Interviewer: The target is small ribosomal subunit protein bS20: MANHYSALKRARQTETRTARNRANTSRMRTQLRALRTAIAGGDAAQVKTEFSGTVSLLDKAVQKGVLHKNTASRYKARLSARVKAKTSK

The starting binder is: MSKAELRELLQELDDLMERLQATNGDSEAIDEVEMEMIDYNKEIQEAIDSVDDEDEEALDLLEQAIVKAVKIMMTAANLRNQ

The two are predicted to dock like this:
Amino acid sequence: MANHYSALKRARQTETRTARNRANTSRMRTQLRALRTAIAGGDAAQVKTEFSGTVSLLDKAVQKGVLHKNTASRYKARLSARVKAKTSK
Amino acid sequence: MSKAELRELLQELDDLMERLQATNGDSEAIDEVEMEMIDYNKEIQEAIDSVDDEDEEALDLLEQAIVKAVKIMMTAANLRNQ
Repeated sequence: MANHYSALKRARQTETRTARNRANTSRMRTQLRALRTAIAGGDAAQVKTEFSGTVSLLDKAVQKGVLHKNTASRYKARLSARVKAKTSK
Repeated sequence: MSKAELRELLQELDDLMERLQATNGDSEAIDEVEMEMIDYNKEIQEAIDSVDDEDEEALDLLEQAIVKAVKIMMTAANLRNQ
């Protein structure tokens, strides 16, 4: 017989961890949205700050095996060009 | 990859994170999640090369997928080390 108390405890713990991870994912998503908002608003100092945060995310993605190094480099170059296009006159 | 495909990918990554948390540190169950992530990570990389730089909605969805994948890989490593 399965232990019903253990199953209920695991379900509650899973829900709590899911909520914590969703909050952490929301923070990272907020950082990426901030870059897009800064690009749209044209604030060059804010765009450069938010771009640095996005570069750090891409570097972390390479470290964790999500992206190949060359793929991240191509995407950084595309973002940099877009940032430059939005922040120059 | 289309925006509909990217939204489907985001849902699949959310479901996979919930499964990862439910592993309760079981090394074999964590291994299964990491094996599934190999395919999702490949899809993300292909999407990076195909998404139109002017399609802001697609870029937003793609960046969300990258964030979720990183969190899955970090969470798997953290759970294994507990």

Where do they meet?

Designer: Binder helices 2 and 3 and their connecting loop lie against a mostly helical, positively charged surface. Binder carboxylates pair with target R36, R74, R78 and R82, while nonpolar side chains cover target M28, V66, L67 and Y75. All structures and binding effects here are a model's predictions, not measurements. Each variant is built on the best design so far, the incumbent, and compared with it.

Interviewer: Do Q45N, D53E, L62M and Q64F together favour or disfavour binding?

Designer: They strongly disfavour predicted binding, leaving no reliable pose. In the incumbent, Q45 hydrogen-bonds to target T71 and the H68 backbone, D53 pairs with target R78, L62 grazes target Y75, and Q64 rests on target R29. A shorter asparagine might not reach its partners, but no change is isolated.

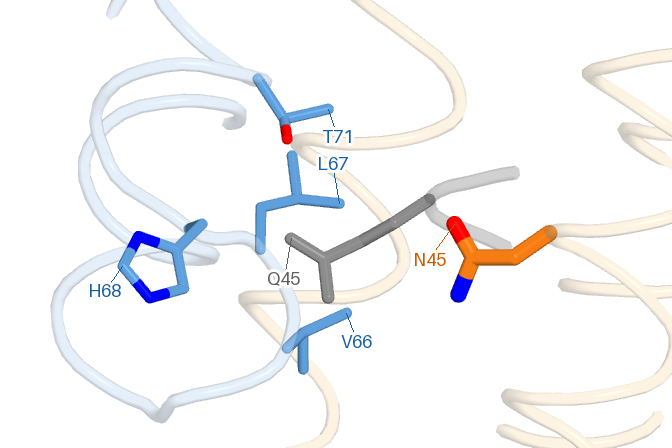
Q45N near target V66, L67, H68 and T71, overlaid on the incumbent's pose, with the old side chain gray, the new orange and target residues blue. Throughout, dashed lines are the polar contacts of just the one model drawn; the discussion ignores those that don't recur across predictions.

Interviewer: What happens to binding with Q21K?

Designer: It probably deteriorates sharply, and the model cannot place the binder with confidence. Q21, in helix 1, only brushes target T18, so its contacts don't explain this. Added positive charge may be unwelcome beside so basic a target.

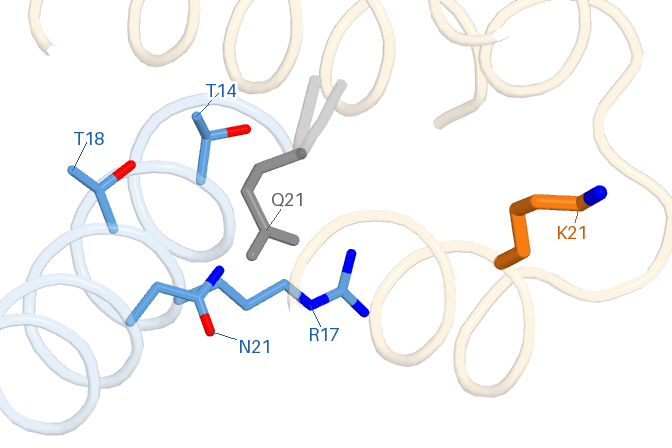
Q21K near target R17, T18 and N21, overlaid on the incumbent's pose.

Interviewer: Should I prioritize I48H?

Designer: No, predicted binding falls steeply, with no dependable pose. I48, in helix 2, packs against target L67, T71 and Y75, and its backbone hydrogen-bonds to target R78. A polar ring presumably suits that patch less well than a branched hydrocarbon.

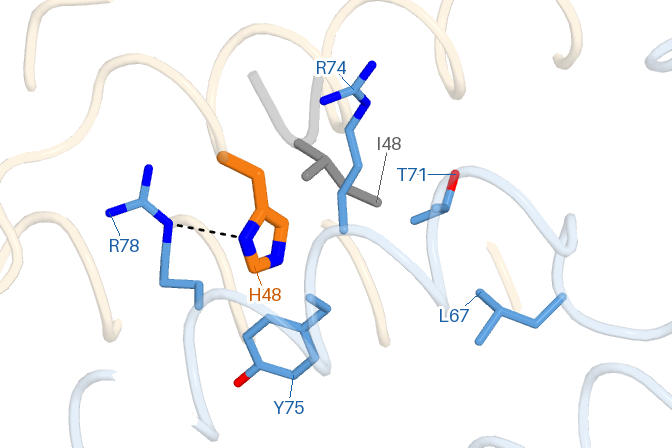
I48H among target L67, T71, Y75 and R78.

Interviewer: Are N24R, E56F, D60Q and V70L together likely to hurt the interaction?

Designer: Yes, they likely hurt it, and the pose becomes uncertain. Binder N24 only skims target R10, but E56 and D60 form salt bridges with target R82 and R36, and V70 sits on target A61 and V66. Removing those acids is a plausible cause, though the changes cannot be separated.

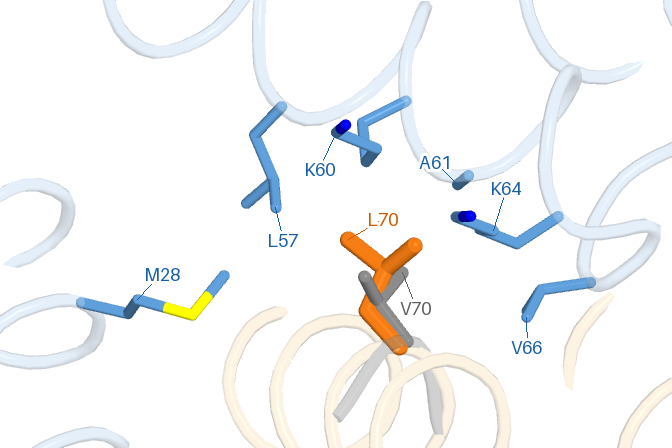
V70L near target M28, A61 and V66, overlaid on the incumbent's pose.

Interviewer: Is the E56R variant going to bind worse?

Designer: Yes, far worse by prediction, with no trustworthy pose. E56, early in helix 3, pairs with target R82. Reversing its charge presumably turns attraction into repulsion.

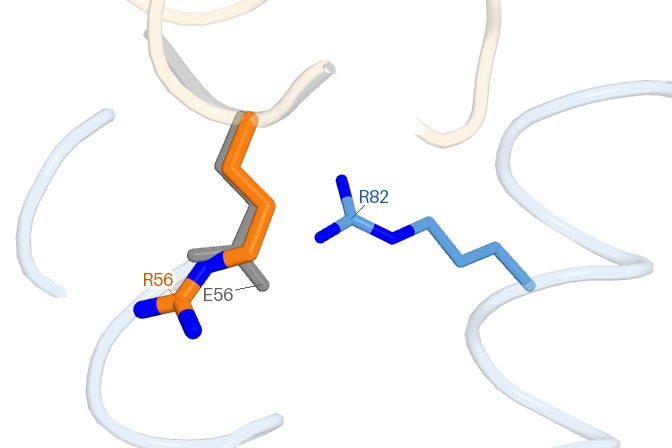
E56R beside target R82, overlaid on the incumbent's pose.

Interviewer: Comment on Q21H, A22V, D60G and E63Q together.

Designer: They heavily disfavour modelled binding, and no convincing pose emerges. Q21 and A22 have little or no target contact, whereas D60 and E63 both pair with target R36. Neutralizing them could be costly, and glycine may loosen helix 3, but the blame remains unassigned.

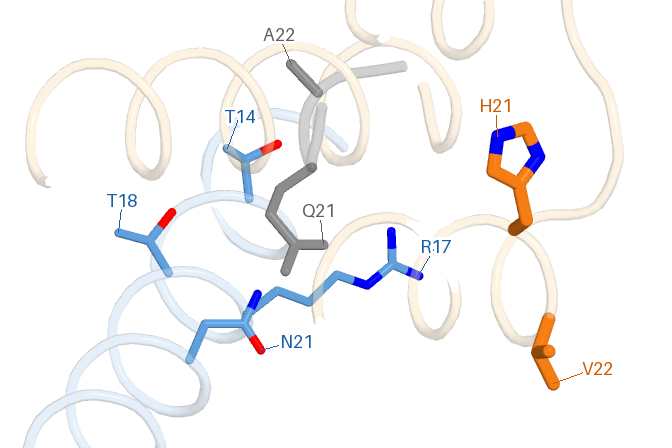
Q21H and A22V near target R17, T18 and N21, overlaid on the incumbent's pose.

Interviewer: How does binding respond to I48W?

Designer: It probably deteriorates. Tryptophan keeps target Y75 and the backbone bond to R78, but trades L67 and T71 for packing on R78 and L79. The pose shifts, and binder Q45 loses target L67 and H68. Taken with histidine, this suggests that rings fit here less well than isoleucine.

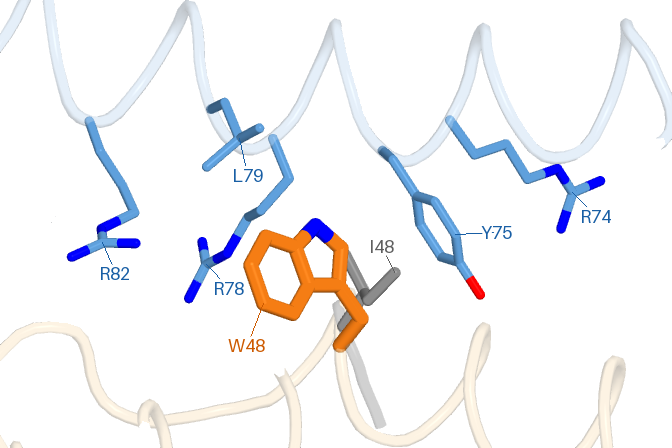
I48W among target Y75, R78 and L79, with the old binder overlaid on the new pose.

Interviewer: Is A69S worth prioritizing?

Designer: Yes, predicted binding rises greatly, and this becomes the incumbent. In helix 3, A69 packs on target V66, whereas serine only grazes V66 and L67. The binder resettles: its N41 moves from target V66 to H68, and its Q45 leaves target L67 and the H68 backbone for N70 and R74. The gain seems to come from this new seating, since serine itself touches so little.

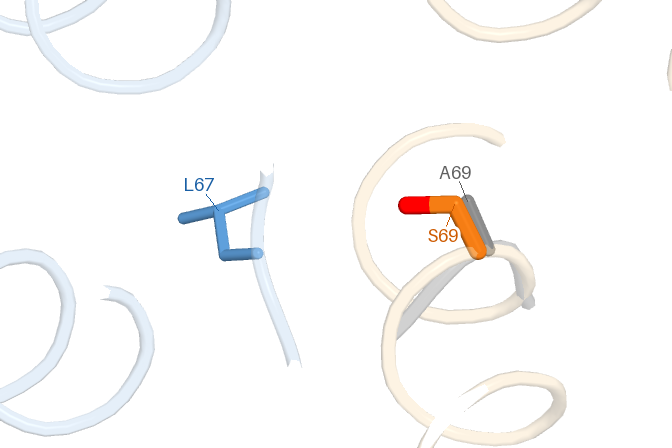
A69S beside target L67, with the old binder overlaid on the new pose.

Interviewer: Is D53H likely to hurt?

Designer: Yes, it likely hurts badly, leaving the pose unresolved. From the loop between helices 2 and 3, D53 now forms salt bridges with target R78 and R82. A mostly neutral histidine presumably cannot hold those arginines.

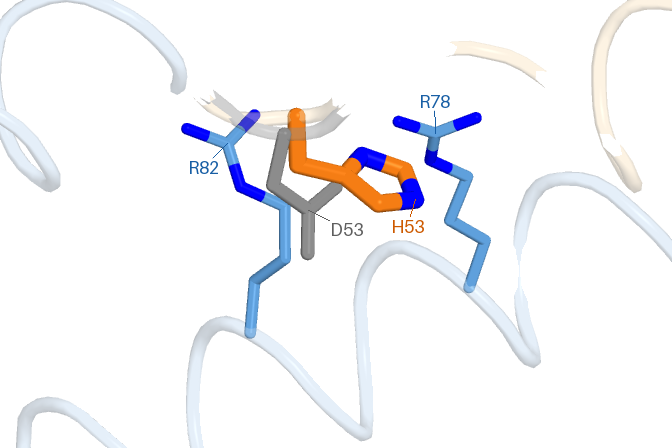
D53H near target R78 and R82, overlaid on the incumbent's pose.

Interviewer: Will the A77K variant bind worse?

Designer: No, about equally in the model, so the incumbent stays. A77, in helix 3, has no stable target contact, and lysine merely brushes target K64. Binder I48 loses target T71 and binder E56 loses its bridge to target R82, apparently at little net cost.

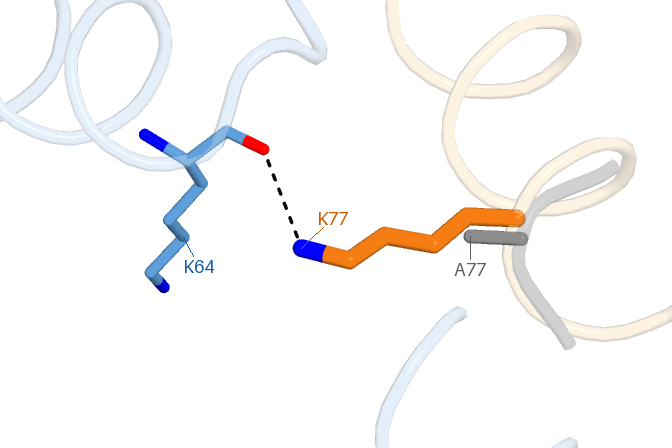
A77K beside target K64.

Interviewer: Do D60E, K71N, N78D and R80K together favour or disfavour binding?

Designer: They favour predicted binding, and all carry forward into the new incumbent. N71 keeps the packing on target T25 without K71's positive charge near target R22. D78 still lies against target R17 and adds a hydrogen bond to target N21. Both suit a basic surface, though neither can be credited alone. Meanwhile E60 gives up D60's bridge to target R36, and position 80 stays out of contact. Binder E56 and E63 lose target R82 and Y75, respectively.

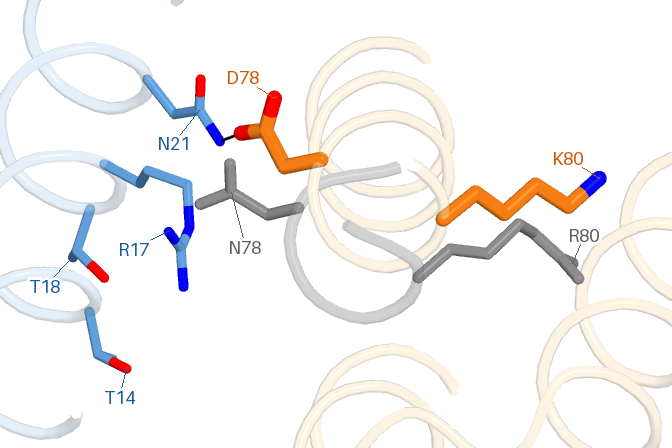
N78D and R80K with target R17, T18 and N21.

Interviewer: What happens with A47K, N71S, M74A and D78E?

Designer: Binding probably deteriorates a great deal. Alanine strips away most of M74's packing on target N21, N24 and V66, and E78 keeps target R17 but loses the hydrogen bond to N21. S71 gains a hydrogen bond to target T25, while K47 loses alanine's faint touch on target R78. The losses around target N21 may matter most, but that is an inference from combined changes.

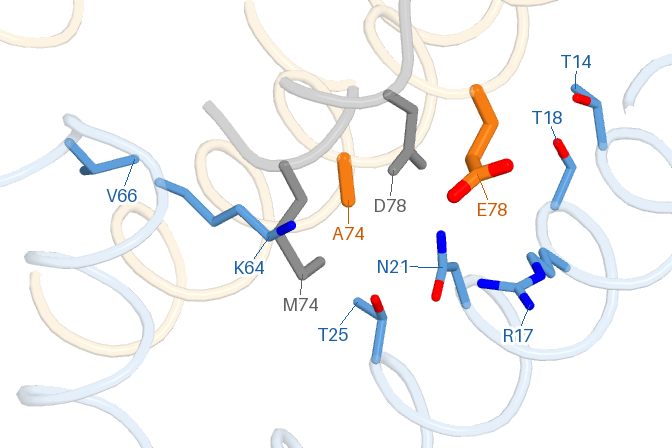
D78E and M74A near target R17, N21, K64 and V66.

Interviewer: Should I prioritize A77K on this incumbent?

Designer: There is no particular reason to; predicted binding is about level, and the change is not kept. Lysine now rests on target G65 and V66, which alanine does not reach. Extra contact evidently need not help.

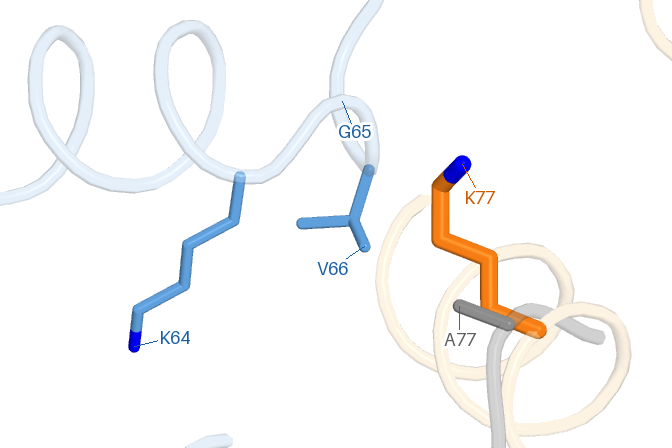
A77K beside target K64, G65 and V66.

Interviewer: Would Q45L, D53Q, E56D and E60K together hurt the interaction?

Designer: Yes, likely severely, and no credible pose remains. Leucine cannot make Q45's hydrogen bond to target T71, and glutamine removes D53's charge from target R78 and R82. E56, now paired with target R36, is shortened, while E60 turns positive beside that same arginine. Any of these could contribute.

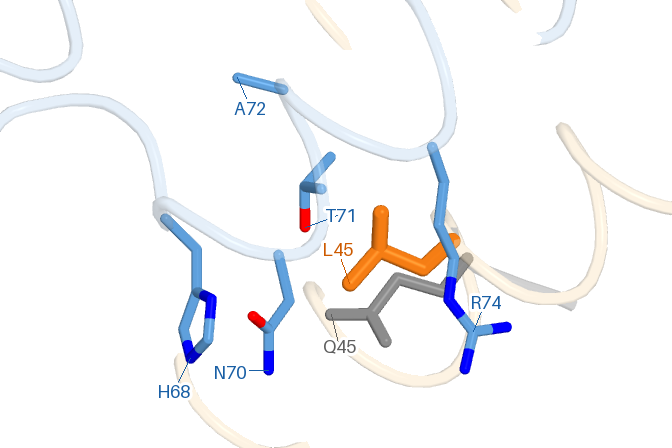
Q45L near target N70, T71 and R74, overlaid on the incumbent's pose.

Interviewer: Does the Q45M variant bind worse?

Designer: Yes, much worse by prediction, with no settled pose. Q45, in helix 2, lies against target N70, T71 and R74 and hydrogen-bonds to T71. Methionine has similar reach but no amide, which suggests that the polar tip matters. The earlier asparagine variant hints that length does too, though it carries other changes.

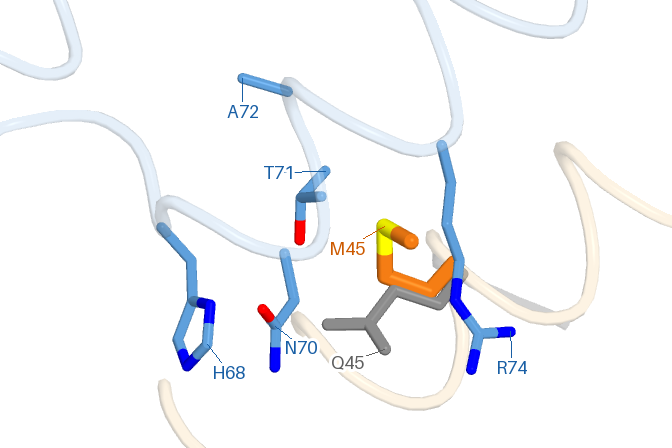
Q45M near target N70, T71 and R74, overlaid on the incumbent's pose.

Interviewer: Does M74E favour or disfavour binding?

Designer: It strongly disfavours computed binding. M74, in helix 3, packs on target N21, N24 and V66. Glutamate instead bridges to target R20 and K60, hydrogen-bonds to N24 and rests on K64. The pose shifts, with binder N41 and Q45 returning toward their starting contacts. The new salt bridges apparently cannot repay the lost nonpolar packing and altered seating.

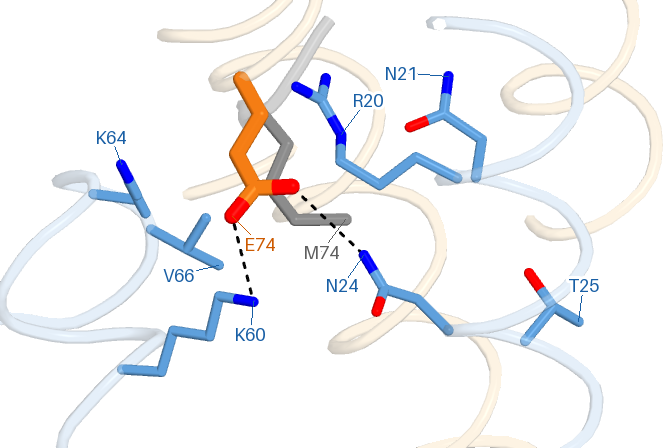
M74E among target R20, N24, K60, K64 and V66.

Interviewer: What does T23S do to binding?

Designer: Binding probably stays level, and the incumbent stands. Neither threonine nor serine at this helix 1 position holds any lasting contact with the target.

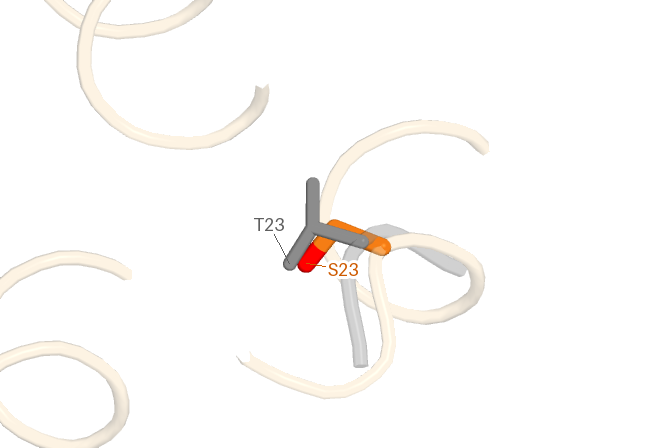
T23S, with the old binder overlaid on the new pose and no target residue close enough to draw.

Interviewer: Should M73Y be a priority?

Designer: No, predicted binding drops sharply, and the binder's placement becomes doubtful. M73, in helix 3, lies on target V66. A rigid, bulky tyrosine may not fit against that loop as flexible methionine does.

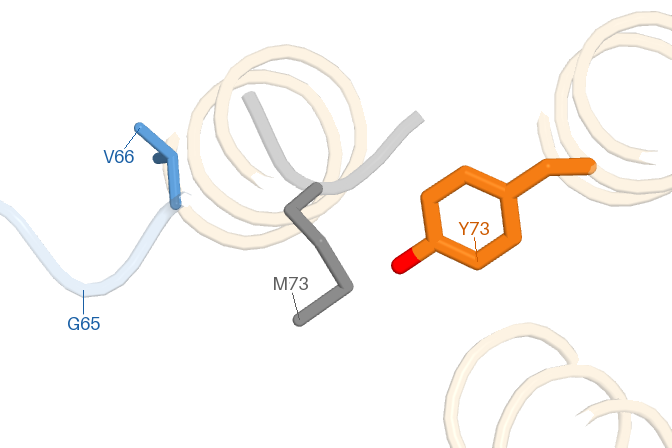
M73Y near target G65 and V66, overlaid on the incumbent's pose.

Interviewer: Are R19K, D26F, E46D and S69A together likely to hurt?

Designer: Yes, they likely hurt greatly, leaving no reliable pose. Binder R19, D26 and E46 have no persistent target contacts, and S69 lightly touches target V66 and L67. Undoing the helpful A69S is a natural suspect, but the other changes could act indirectly.

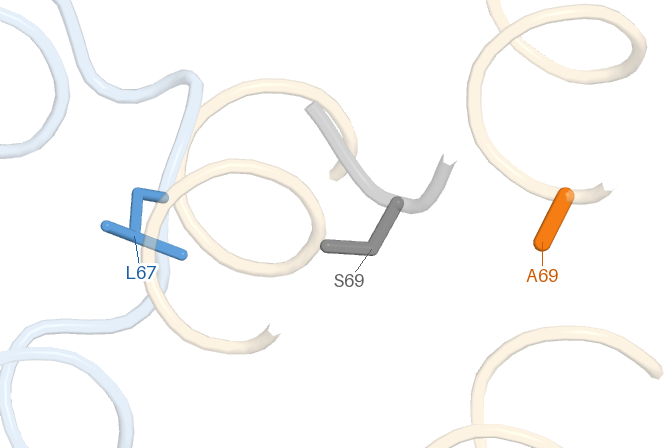
S69A beside target L67, overlaid on the incumbent's pose.

Interviewer: Which design comes out best overall?

Designer: The one carrying D60E, A69S, K71N, N78D and R80K. It is predicted to bind far better than the start, with a confidently modelled interface: MSKAELRELLQELDDLMERLQATNGDSEAIDEVEMEMIDYNKEIQEAIDSVDDEDEEALELLEQAIVKSVNIMMTAADLKNQ

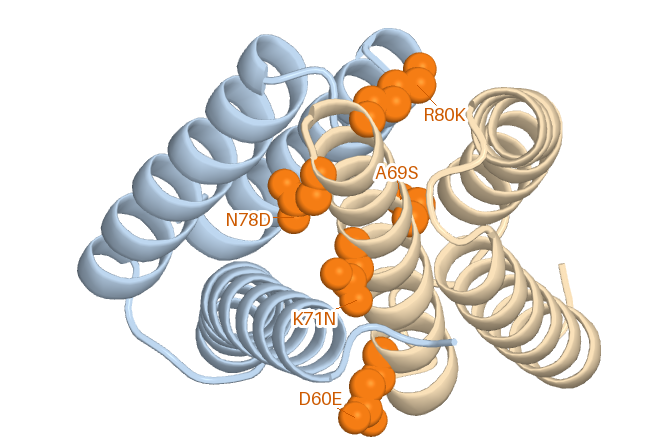
The final complex, with the target pale blue, the binder pale orange and side chains differing from the start as orange spheres.

Interviewer: So what does this target want from a binder?

Designer: The predictions favour acids facing its arginines: binder D49 at target R74, D53 at R78 and R82, and E56 and E63 at R36. They favour nonpolar packing too, with binder I48 against target Y75, binder V67 and V70 on target M28, and binder M73 and M74 on target V66.

Among polar binder residues, they favour N41 and Q45 hydrogen-bonding to target T71, and serine at 69, which seems to set the seating. Binder N71 at target T25 and D78 at target R17 and N21 are supported only as part of a group.

On the binder, the predictions argue against rings at 48 or 73, losing the amide at 45 or the acid at 53, and positive charge at 21 or 56. They also argue against glutamate at 74: even on this basic target, new salt bridges may not make up for lost packing.